Interviewer: The target is a putative Ig domain-containing protein from Pseudoscardovia radai.

Target sequence: ATVTVDGLPDGLEYKDGAITGTPKAAGTSQVTVTASNGVGEKAVKTFKLTVNEAPVISTESLAAAQTGAAYSEDVTVTGTPAPTVDVSGLPAGLGYKDGKIAGTPTKSGEFTVVVSATNGTADPVTRELKLTVNEAASIATDALADGIAGQEYAQPIETA

Starting minibinder: MRRRPSRARRRALRRRFAELNRRLMAIVLRSPADELEIDVNVLDDDDGPFAWFSVDGDESALSPEDRAEFQALQAEMRRIIAELRS

Designer: All structures and mutation effects here are computed predictions, not measurements.

Interviewer: What do the binder mutations R22→S, A33→Y and I38→V do?

Designer: R22 rests on target A18, A33's backbone hydrogen-bonds to target K45, and I38 lies against target F47 and L49. Predicted affinity decreases sharply, leaving no reliable binding pose. Valine may fill the hydrophobic patch less well, but any of the three could be responsible.

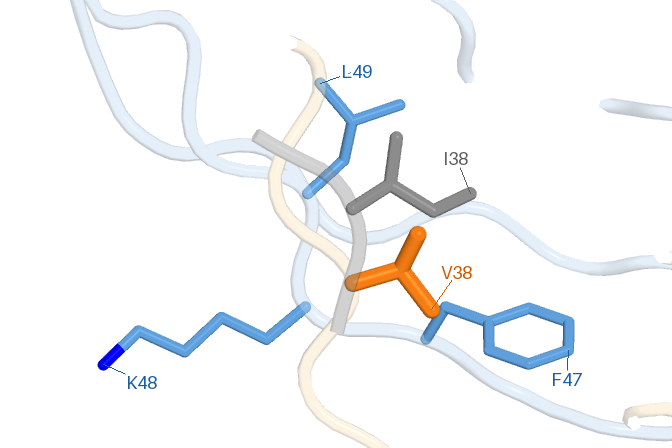
Binder I38→V by target F47, K48 and L49, with the old side chain gray, the new orange and target residues blue. In every panel, a dashed line is a polar contact in that particular model; the text counts only contacts that most of the models share.

Interviewer: What about V40→L, L43→V and F53→Q?

Designer: V40 touches target P23, L49 and V51; L43, target A54; and F53, target L12 and I19. This variant is predicted to bind far more weakly and cannot be placed confidently. Polar glutamine probably suits phenylalanine's nonpolar neighbors poorly, though its effect isn't isolated.

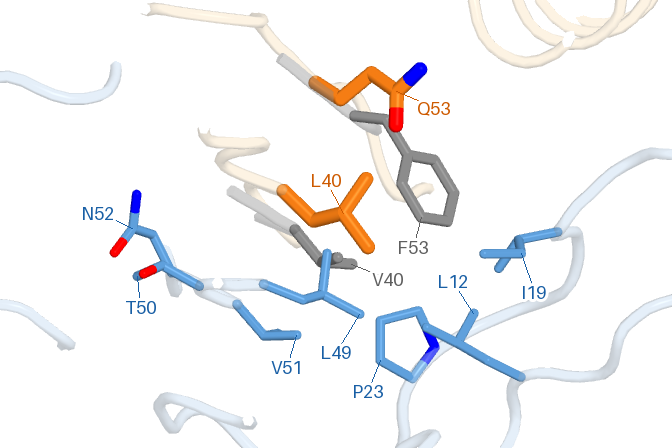
Binder V40→L and F53→Q near target L12, I19, P23 and L49.

Interviewer: And L29→N, S31→H and R85→E?

Designer: L29 nestles against target Y14, V33 and F47, S31's backbone bonds to target K45, and R85 only grazes the target. Predicted binding is greatly reduced, with no dependable pose. Losing leucine's hydrophobic contacts is one plausible cause.

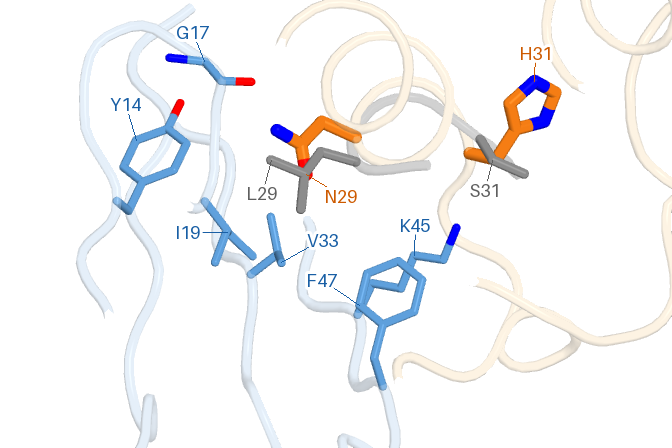
Binder L29→N and S31→H, overlaid on the earlier pose, with target Y14, V33, K45 and F47.

Interviewer: How do V28→A, A33→S and V40→I fare?

Designer: V28 meets target F47, A33 bonds to target K45, and V40 sits among target P23, L49 and V51. The set is predicted to be severely damaging. No trustworthy pose emerges to explain why such modest changes cost so much.

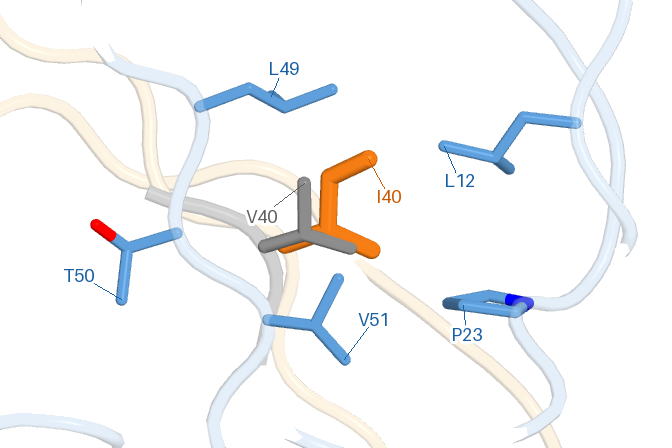
Binder V40→I beside target P23, L49 and V51.

Interviewer: What happens with P32→G, E37→M and F53→V?

Designer: P32 brushes target K45, E37 leans on target K48, and F53 covers target L12 and I19. The combination is predicted to destabilize the complex strongly, and its placement is uncertain. Valine may be too small to replace the ring.

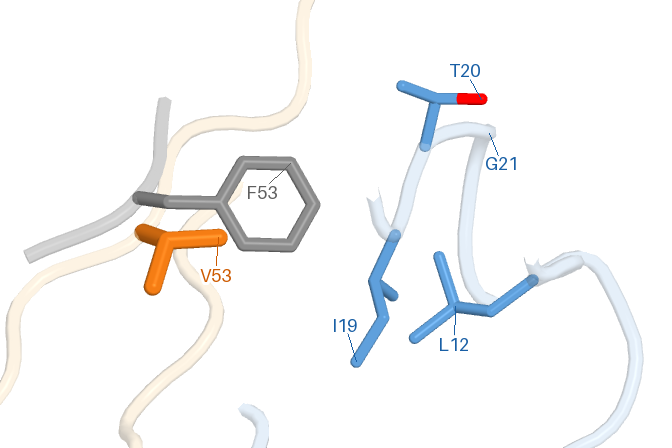
Binder F53→V near target L12, I19 and T20.

Interviewer: Suppose V40→I and F53→V come with V42→I?

Designer: Both original valines touch target P23 and pair with a target strand through their backbones, while F53 meets target L12 and I19. Predicted affinity decreases steeply, again without a credible pose. Isoleucines might crowd the pairing, but F53→V confounds that reading. The start remains the best design so far.

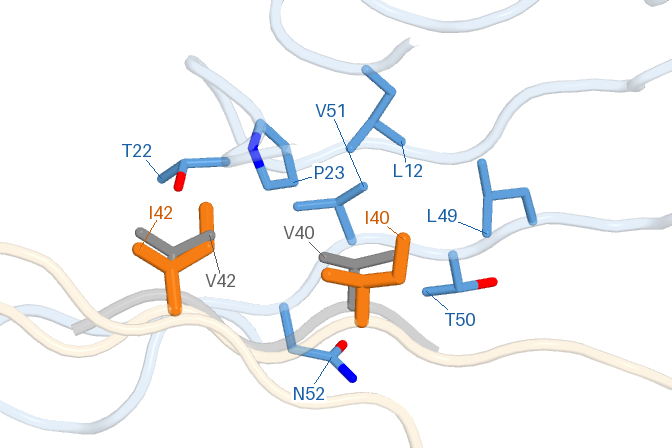
Binder V40→I and V42→I with target P23, L49 and N52.

Interviewer: What about P32→G, L36→P and G57→I?

Designer: All lie in binder loops. P32 and L36 skim target K45 and F47 respectively, and G57 has no consistent contact. Predicted binding is improved, making this the best design so far. P36 settles against target K45 and F47 and forms a backbone hydrogen bond with target K48, although some contacts elsewhere disappear. Proline may stiffen the approach to the binder's first strand, but the gain belongs to the trio.

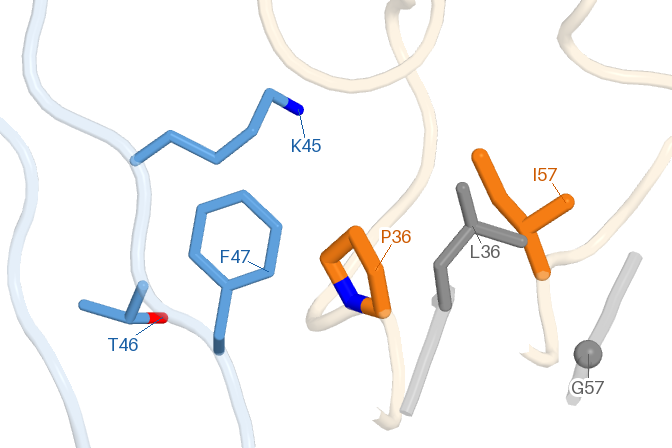
Binder L36→P and G57→I, with target K45, T46 and F47.

Interviewer: Building on that, what does D44→H do?

Designer: D44, in the first strand, makes no lasting target contact. Predicted affinity increases, so histidine stays. It lightly touches target E53 and V56. Binder V42 gains backbone bonds to target N52 and A54, and R85 bonds to target D123's backbone, while some packing on target F47 is lost. Removing a negative charge near target E53 may help the strand settle.

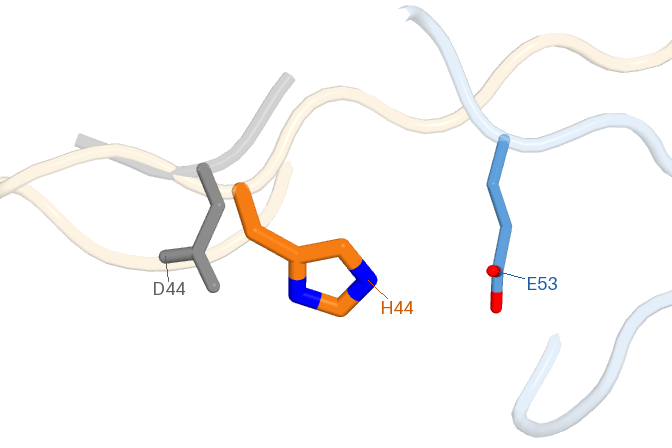
Binder D44→H beside target E53, with the old binder overlaid on the new pose.

Interviewer: And F17→Y, A33→Q and R79→A?

Designer: Helical F17 and R79 have no regular target partners, and A33 now just grazes target K45. The variant is predicted to bind more weakly. The replacements behave similarly, and binder E35 even gains a backbone bond to target T46, so the contacts don't explain the decline.

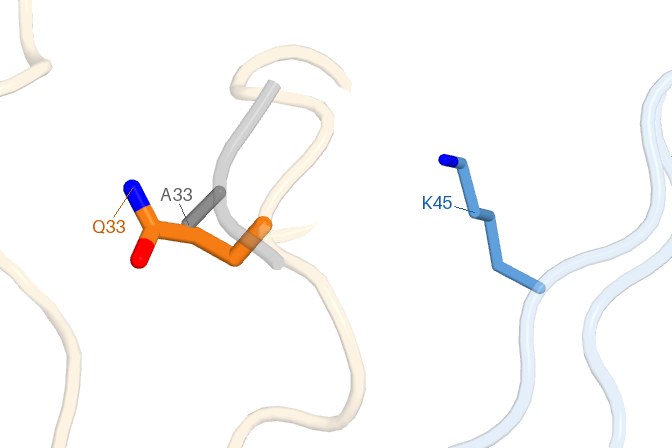
Binder A33→Q next to target K45.

Interviewer: What does N21→L do alone?

Designer: N21, in the first helix, has no steady target contact at this stage. Leucine is predicted to be highly damaging. It scarcely reaches target I19, while binder M25 trades target I19 for F47 and R85 loses its bond to target D123. The helix may shift unfavorably.

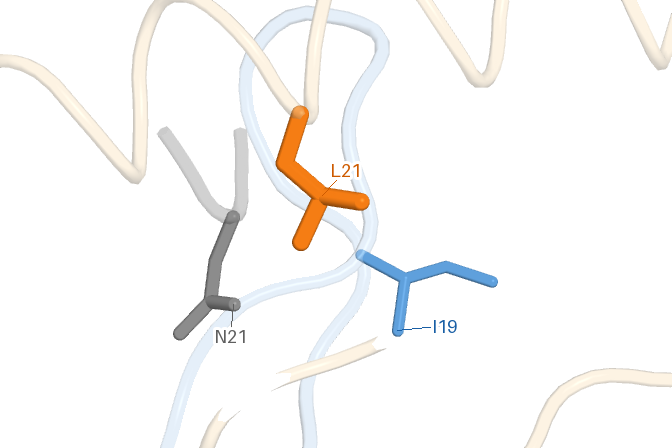
Binder N21→L near target I19.

Interviewer: How about S54→L?

Designer: S54, in the second strand, brushes target T121. Predicted binding is reduced. Leucine finds no stable partner, and binder M25, V40 and V42 lose contacts with target I19, P23 and N52 respectively. Added packing on target F47 apparently doesn't compensate.

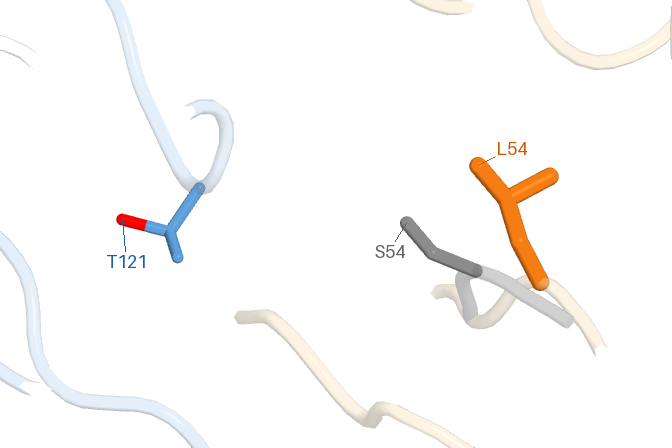
Binder S54→L with target T121.

Interviewer: And A26→P?

Designer: A26, in the first helix, only just reaches target G17. The mutation is predicted to destabilize the complex. Proline keeps that touch, and contacts appear elsewhere, including binder N21 with target I19's backbone. The cost may instead come from proline's tendency to disrupt helices.

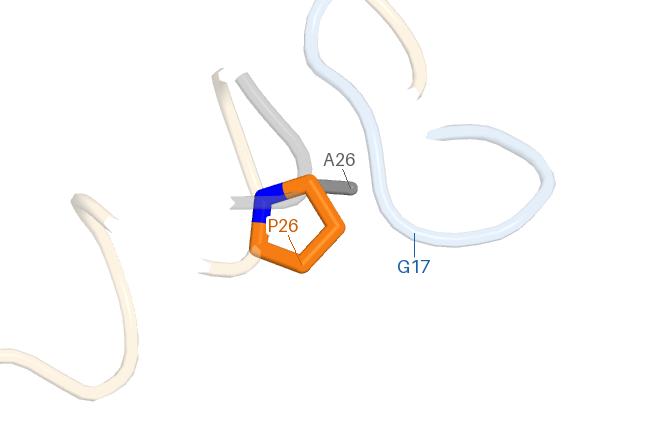
Binder A26→P beside target G17.

Interviewer: What comes of R22→L, A33→N and F53→W?

Designer: R22 lies against target A18, A33 skims target K45, and F53 rests on target I19. Predicted affinity decreases greatly. L22 keeps its contact, N33's backbone bonds to target K45, and W53 also reaches target L49, but binder M25 loses target I19. The larger ring may displace that methionine, though the mutations can't be separated.

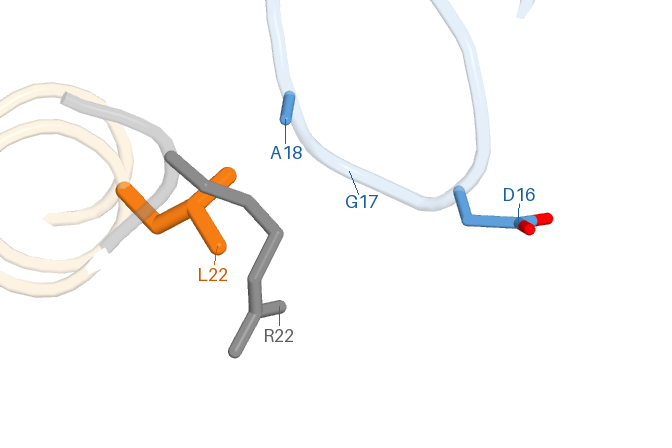
Binder R22→L by target D16, G17 and A18.

Interviewer: What about L29→M, S54→R and R85→F?

Designer: L29 contacts target Y14 and F47, and S54 grazes target T121. R85 bonds to the backbones of target P55 and D123 and touches V125. This variant is predicted to bind more tightly and becomes the best design so far. M29 spans target Y14, I19, V33 and F47, R54 hydrogen-bonds to target T121's backbone, and F53 adds target T20, while F85 makes no consistent contact. Flexible methionine and long, polar arginine may together outweigh that loss.

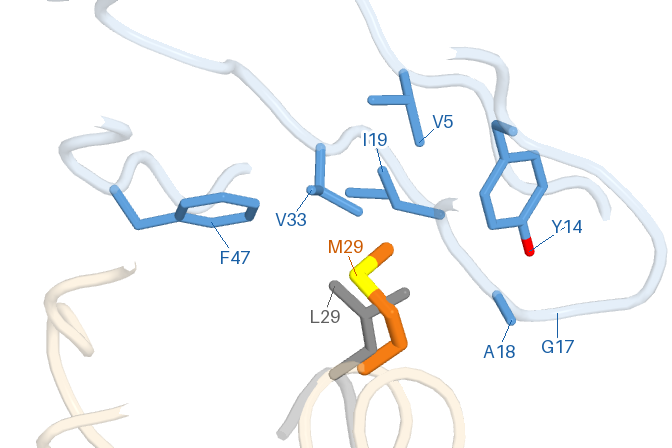
Binder L29→M among target Y14, I19, V33 and F47.

Interviewer: And A33→I, E37→F and V40→W?

Designer: A33 and E37 lightly touch target K45 and K48, and V40 sits against target P23 and L49. Predicted binding is sharply reduced. I33's backbone bonds to target K45, and F37 has no steady partner. W40 keeps its strand pairing and spreads onto target L12, I19 and T20, while binder F53 loses the latter two. Tryptophan may be competing for phenylalanine's space.

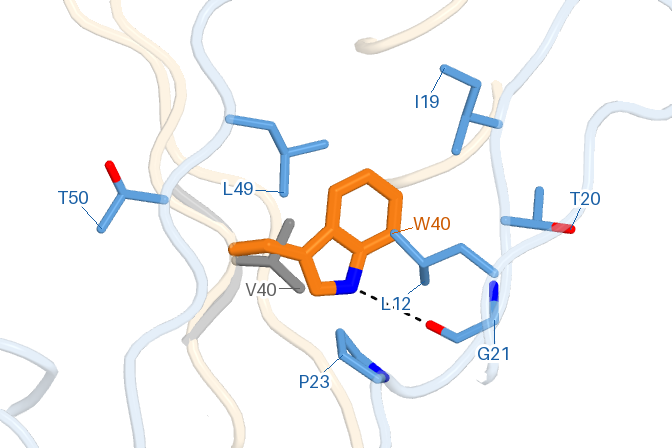
Binder V40→W with target L12, I19, T20, P23 and L49.

Interviewer: Which design is best overall?

Designer: The one carrying L29→M, P32→G, L36→P, D44→H, S54→R, G57→I and R85→F, which is predicted to bind far more tightly than the start.

Its sequence: MRRRPSRARRRALRRRFAELNRRLMAIVMRSGADEPEIDVNVLHDDDGPFAWFRVDIDESALSPEDRAEFQALQAEMRRIIAELFS

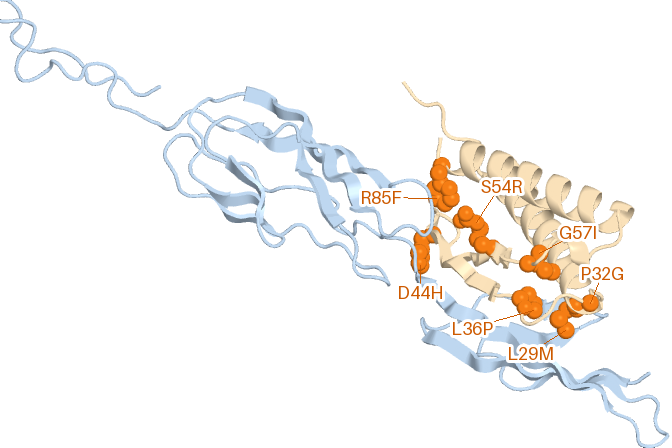
The final complex, with the target pale blue, the binder pale orange and side chains that differ from the start as orange spheres.

Interviewer: What does this target want from a binder?

Designer: The predictions favor a paired strand, with binder I38, V40 and V42 making backbone bonds to target K48, T50, N52 and A54 while their compact hydrophobic side chains cover target F47, L49 and P23. Alongside, they favor flexible, nonpolar M25 and M29 and aromatic F53 around target I19. At the edges they favor histidine over aspartate at binder position 44 and, on evidence from combined mutations, P36 against target F47 and a hydrogen-bond donor, R54, near target T121.

They disfavor proline at binder position 26 and leucine at 21 or 54. Every variant altering binder V40 or F53 has much lower predicted affinity, though always with other mutations present. Extra contacts alone are a poor guide, especially when binder M25 or F53 loses its hold on target I19.